# Designing a minibinder for an IS3 family transposase

The target sequence comes from an IS3 family transposase of Lactobacillaceae: MAKHKLKRRFNTDRPFQKIATDVTEVRWGSQSIQERAYVTAYLDLYSGEVLSWNISLSPSVKFVVDPLNELINKRPNLAYRMVLHSDQGLQYQHAKFVKTLSKNHIIQSMSRKATCLDNAVIESFFRTLKVCTVHQTHYRTYEELKSAMIEFINYYNNKRIKQKLDGMTPVEFRKHAIQFIS

The starting design is a 92-residue minibinder: DDDEEAYELAKREARKLARELGGFGGLTLEEFLALYEFRLMRRAERSGSSSSSSESRAREIVRRVREMLEGESDRDFAREIERILRSKPRRR

The site combines a helical surface, including V131, C132, F152 and Y155, with charged residues such as R127, E151, K159 and R160. Throughout, residues numbered above 100 are the target's, and the rest are the binder's. The binder's second helix supplies most of the starting contacts, with help from a loop and the third helix.

All structures and outcomes here are computed, so better and worse describe predictions rather than measured binding.

1. Is a gain, a loss or no change predicted from E to D at position 31, F to I at 38 and E to K at 45? A large loss. In the starting second helix, E31 pairs with R127, F38 rests against C132, F152 and Y155, and E45 pairs with K159. The candidate cannot be placed reliably on the target. Shortening an acid, removing a ring and reversing a charge could each contribute.

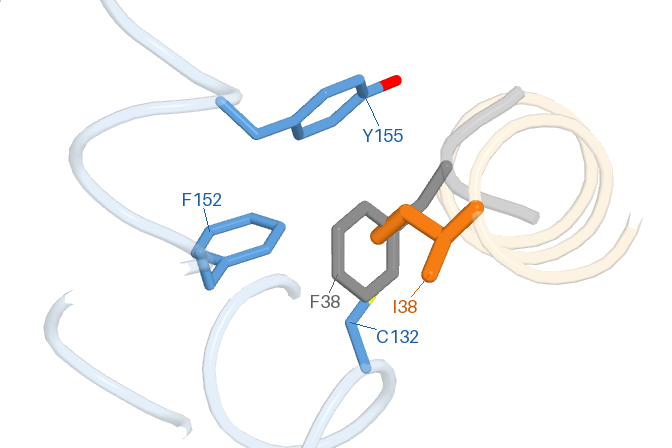
F to I at position 38 is shown near C132, F152 and Y155, with the old side chain gray, the new one orange and target residues blue. Here and below, any dashes link polar atoms that lie close in one sampled model; a bond that most other predictions lack is treated as absent in the text.

2. Is the predicted effect of L to M at position 27, E to W at 30 and E to Y at 45 positive, negative or null? Strongly negative. Loop residue L27 touches V131, while E30 and E45 form salt bridges with R160 and K159. No dependable binding arrangement emerges, perhaps because neutral aromatics cannot replace those charge pairs.

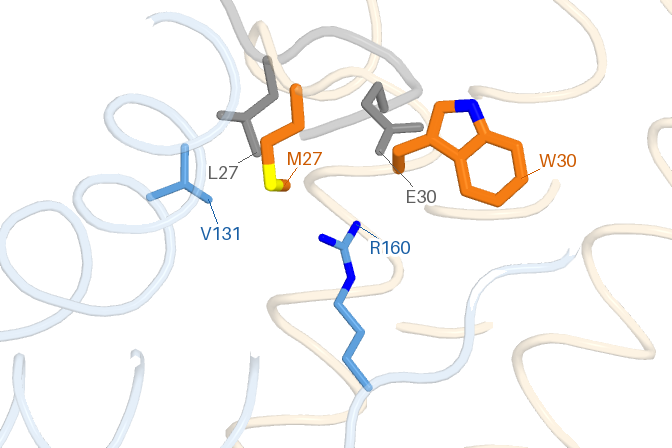
E to W at position 30 and L to M at 27 appear with V131 and R160.

3. With L to Y at position 21 and R to N at 59, is predicted binding better, worse or equivalent? Worse. In the first helix, Y21 hydrogen-bonds to Q136, which leucine only grazed. In the third, N59 gives up arginine's packing on I161 and salt bridge with E172. The binder also shifts, and E37 trades R160 for Y155. The losses seem to outweigh the gains.

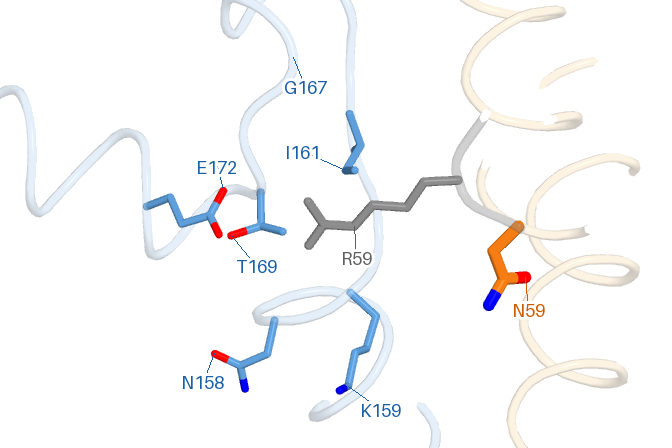
R to N at position 59 is drawn with target residues including I161 and E172.

4. Would E to W at position 31 and F to W at 38 be preferred over the best design so far? No, the starting design is predicted to bind far better. The replacements remove the acid that pairs with R127 and enlarge the ring beside C132, F152 and Y155. Lost charge or added bulk may be responsible, but the new placement is too uncertain to tell.

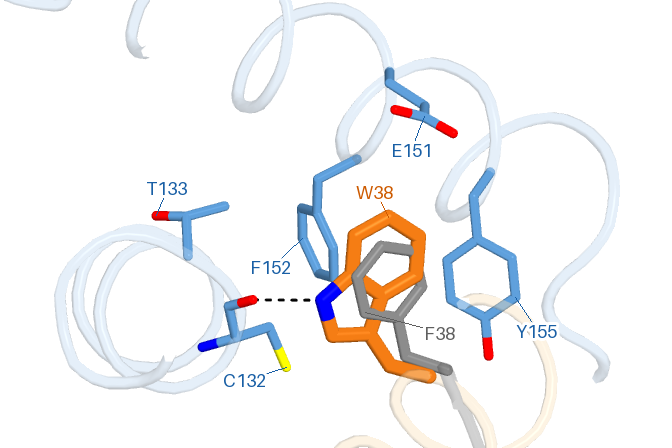
F to W at position 38 is shown beside C132, F152 and Y155.

5. What is the verdict on L to Q at position 21 and A to T at 34: a help, a hindrance or neither? A predicted help. Q21 turns a glancing contact with Q136 into a hydrogen bond. In the second helix, A34 hardly reaches the target, whereas T34 packs against T128, F152 and R160 and hydrogen-bonds to R160. Threonine's methyl and hydroxyl plausibly suit this partly polar spot, though neither replacement is tested alone. E37 also leaves R160 to bond with Y155. Both replacements carry forward into the best design so far.

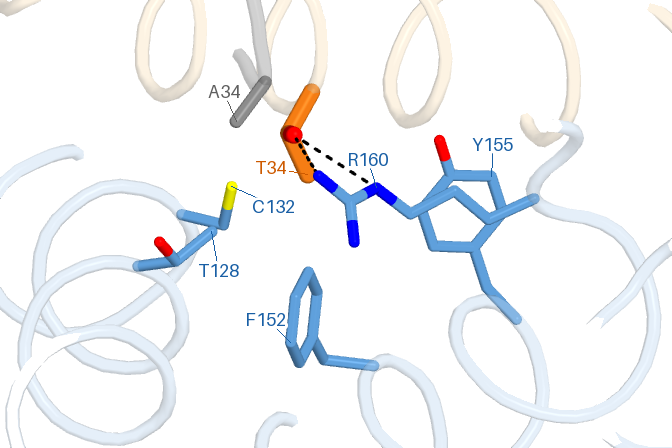
A to T at position 34 appears among T128, C132, F152, Y155 and R160.

6. What should we expect L to F at position 27, E to Q at 37 and S to E at 73 to do to binding? Probably weaken it greatly. Beforehand, L27 touches V131, second-helix E37 hydrogen-bonds to Y155, and loop residue S73 has no lasting target contact. The candidate has no trustworthy placement, so its contacts cannot identify the cause.

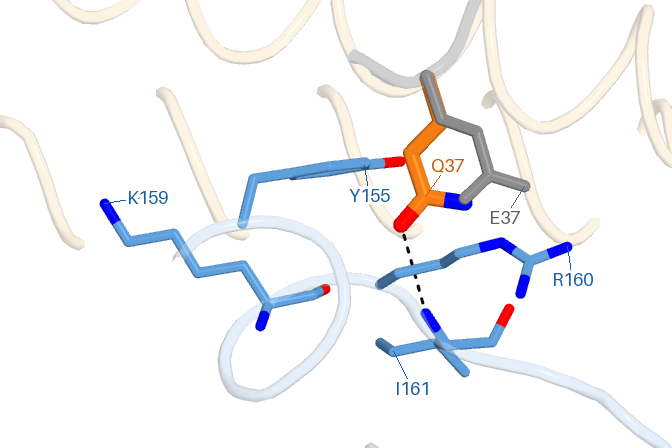
E to Q at position 37 is drawn with Y155, K159, R160 and I161.

7. Gain, loss or no change from Q to T at position 21, F to I at 38 and R to N at 42? A large predicted loss. T21 drops the hydrogen bond to Q136. I38 still meets C132, F152 and Y155 but no longer touches E151, and N42 loses arginine's salt bridge to that same residue. The shorter side chains appear to lack the necessary reach.

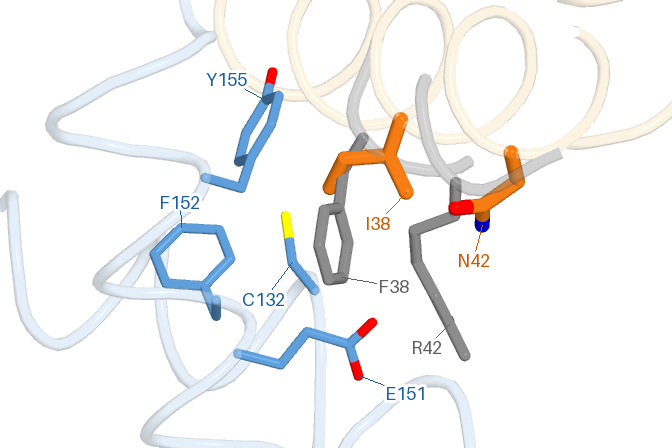
F to I at position 38 and R to N at 42 appear with C132, E151, F152 and Y155.

8. Is the modelled effect of T to R at position 34, E to H at 37 and R to P at 66 positive, negative or null? Strongly negative. T34 normally fits against T128, F152 and R160, E37 bonds to Y155, and R66 bonds to the I161 backbone. With no reliable complex to inspect, we can only infer that arginine crowds position 34 or that proline disturbs the third helix.

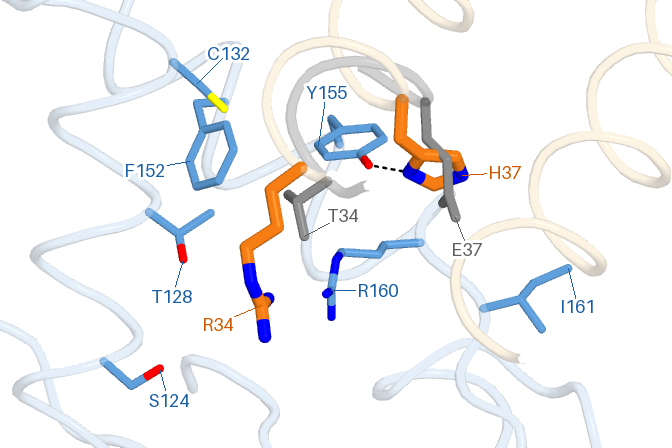
T to R at position 34 and E to H at 37 are shown near T128, F152, Y155 and R160.

9. With E to P at position 37, R to E at 39 and E to R at 67, is predicted binding better, worse or equivalent? Far worse. E37 bonds to Y155, while R39 only brushes Q136 and third-helix E67 has no consistent target partner. The new contacts are uncertain, but proline, which lacks a backbone NH, may distort the main binding helix.

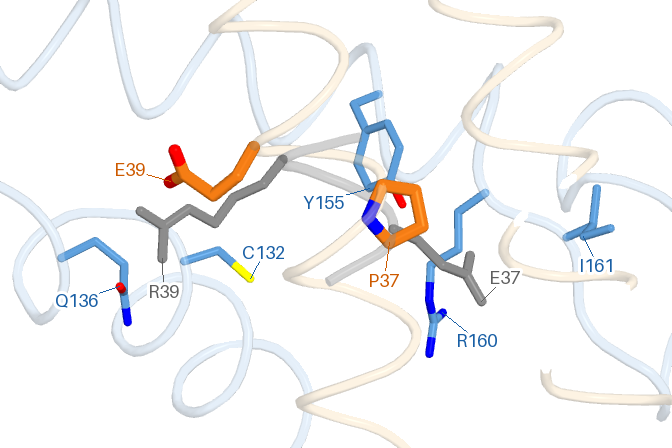
E to P at position 37 and R to E at 39 are drawn near Q136, Y155 and R160.

10. Would E to Q at position 37 and R to N at 59 be preferred for engaging the target? No, the best design so far is predicted to bind much better. There, E37 bonds to Y155, and R59 reaches I161 and the K159 backbone. The candidate finds no convincing placement. N59 also features in candidate 3, suggesting that arginine's reach matters without proving it.

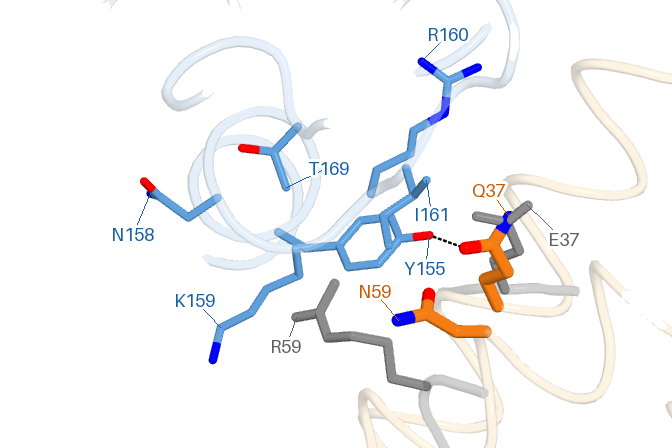
E to Q at position 37 and R to N at 59 appear near Y155, K159 and I161.

11. Are E to Q at position 31, L to W at 35 and F to W at 38 a help, a hindrance or neither? A predicted hindrance. Q31 exchanges the R127 salt bridge for hydrogen bonding to S124. W35 keeps leucine's contacts with C132 and Q136, adding V131 and a hydrogen bond to Q136, while W38 adds a bond to the C132 backbone. Elsewhere, E45 loses its salt bridge with K159. The added contacts may not repay the lost charge pairs.

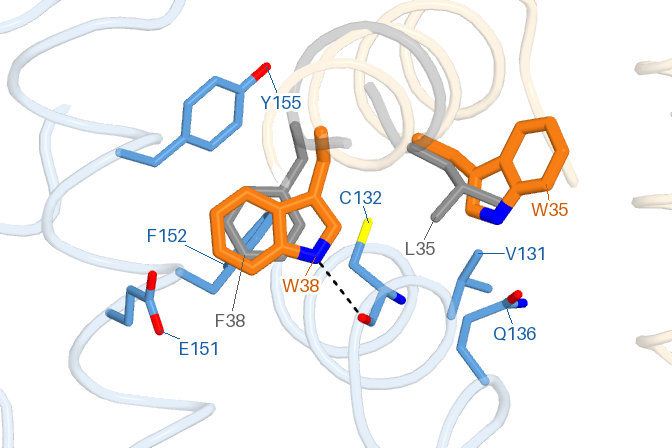
F to W at position 38 and L to W at 35 are shown near V131, C132, Q136 and Y155.

12. What would T to N at position 34, R to W at 66 and E to H at 67 be expected to do to binding? Probably weaken it sharply. T34 sits against T128, F152 and R160, R66 bonds to the I161 backbone, and E67 makes no regular contact. Asparagine lacks threonine's methyl and tryptophan lacks arginine's flexibility. Either could matter, but the resulting complex is too uncertain to say.

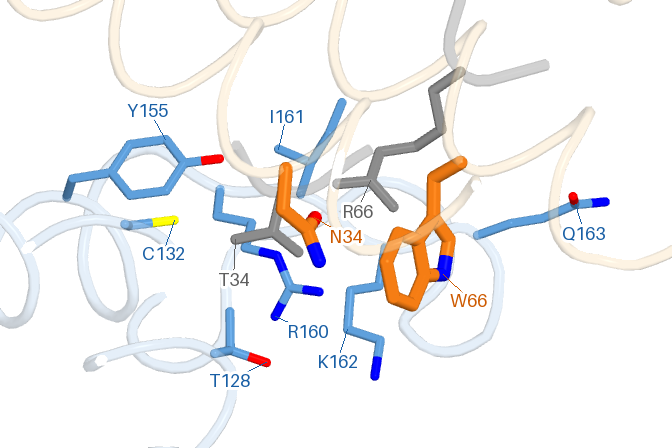
T to N at position 34 and R to W at 66 are drawn near T128, R160, I161 and Q163.

13. Gain, loss or no change from E to M at position 31 and R to M at 66? A large predicted loss. Methionine can reproduce neither E31's salt bridge with R127 nor R66's hydrogen bond to the I161 backbone. That may explain why no clear binding arrangement emerges, even though a positive charge near R160 is removed.

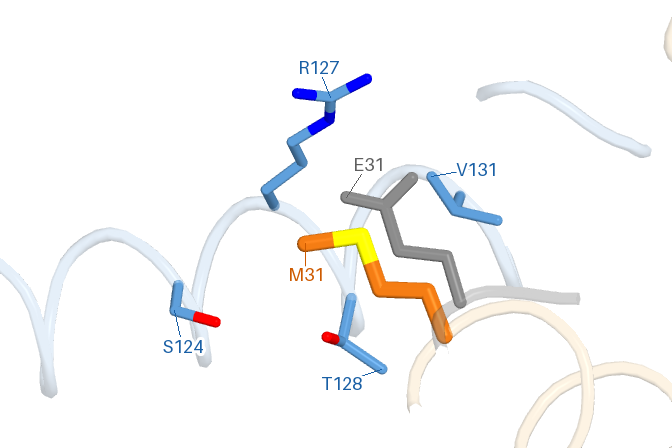
E to M at position 31 appears with S124, R127, T128 and V131.

14. Is the computed effect of T to M at position 34, E to I at 37 and R to K at 46 positive, negative or null? Strongly negative. These second-helix residues originally make polar contacts with R160, Y155 and E151, respectively. Lysine keeps its predecessor's charge, but the other replacements sacrifice hydrogen-bonding groups. That is only a possible cause, since the new placement is unreliable.

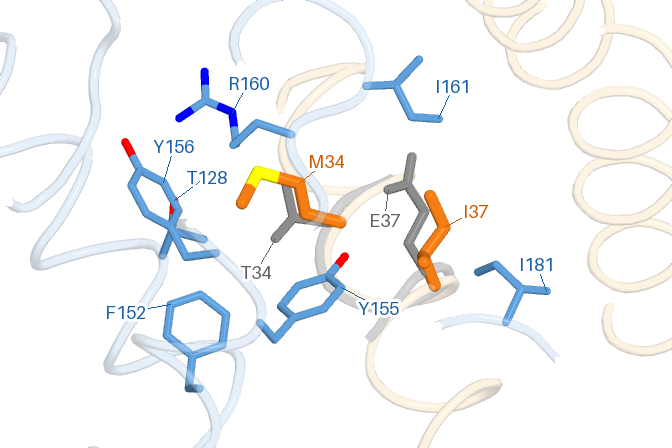
T to M at position 34 and E to I at 37 are shown near T128, F152, Y155 and R160.

15. With L to I at position 35, E to Q at 37 and S to A at 53, is predicted binding better, worse or equivalent? Better. I35 keeps C132 and trades Q136 for T128 and V131. Q37 still lies against Y155 but now hydrogen-bonds to the backbone of K159 and I161, plausibly because an amide can donate hydrogen bonds where glutamate cannot. Third-helix position 53 makes no persistent contact either way. L27 moves from V131 to R127 and E31 gains S124, while the Q21–Q136 bond and E30–R160 salt bridge disappear. Q37 also occurs in losing candidates 6 and 10, so its companions seem to matter. All three replacements carry forward.

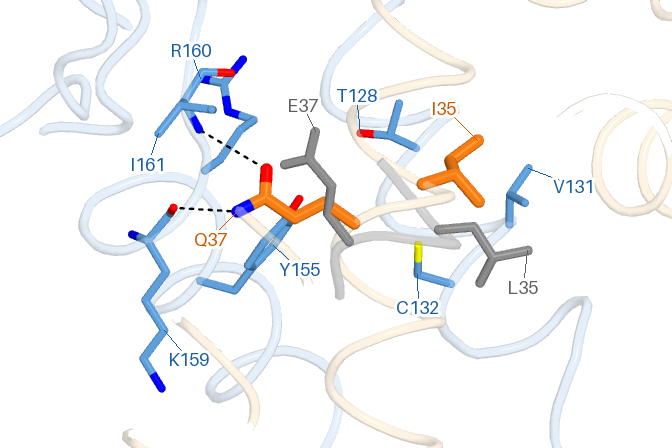
E to Q at position 37 and L to I at 35 appear near T128, V131, C132, Y155, K159 and I161.

16. Would L to F at position 27 and M to I at 41 be preferred? No, the best design so far is predicted to bind far better. F27 keeps R127 and adds V131, but second-helix I41 touches only Y155, where methionine also reaches K159. R66's bond to I161 and E70's contact with Q163 vanish too. A looser hold on this stretch of the target may outweigh the extra packing.

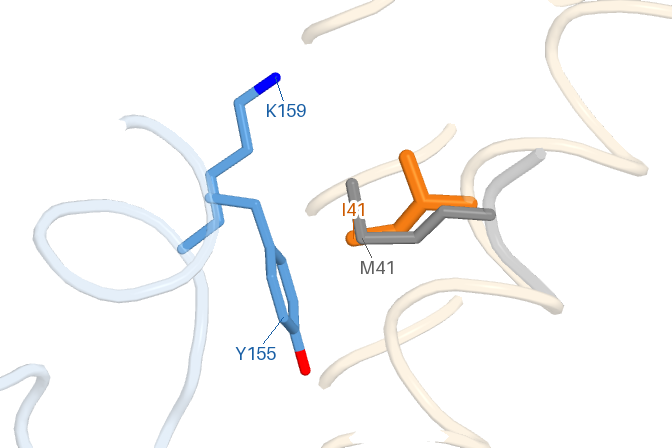
M to I at position 41 is drawn with Y155 and K159.

The best design overall is candidate 15, which carries Q21, T34, I35, Q37 and A53. Its interface is modelled confidently and is predicted to be far better than the starting one.

Its sequence is: DDDEEAYELAKREARKLAREQGGFGGLTLEEFLTIYQFRLMRRAERSGSSSSASESRAREIVRRVREMLEGESDRDFAREIERILRSKPRRR

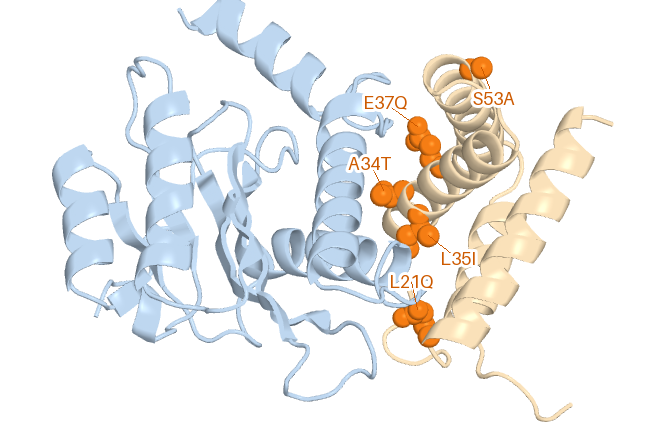
The final complex shows the target in pale blue and the binder in pale orange, with side chains that differ from the start as orange spheres.

The predictions favor a second helix that combines moderate-sized packing groups with well-placed polar ones. That means a small threonine at 34 against T128, Y156 and R160, a branched isoleucine at 35 against T128, V131 and C132, and a phenylalanine ring at 38 against C132, F152 and Y155. Around them, an acid at 31 pairs with R127, an amide at 37 bonds to the target backbone, and a flexible methionine at 41 spans Y155 and K159. Farther out, Q21 bonds to H135, L27 meets R127, R42 lies against E151, and long arginines at 59 and 66 hold the loop around I161.

The predictions disfavor candidates with prolines in the contacting helices, larger residues at 34, phenylalanine or methionine at 27, or replacements of E31, F38 or those arginines. Because the replacements always come in groups, these cautions apply to combinations more firmly than to any single position.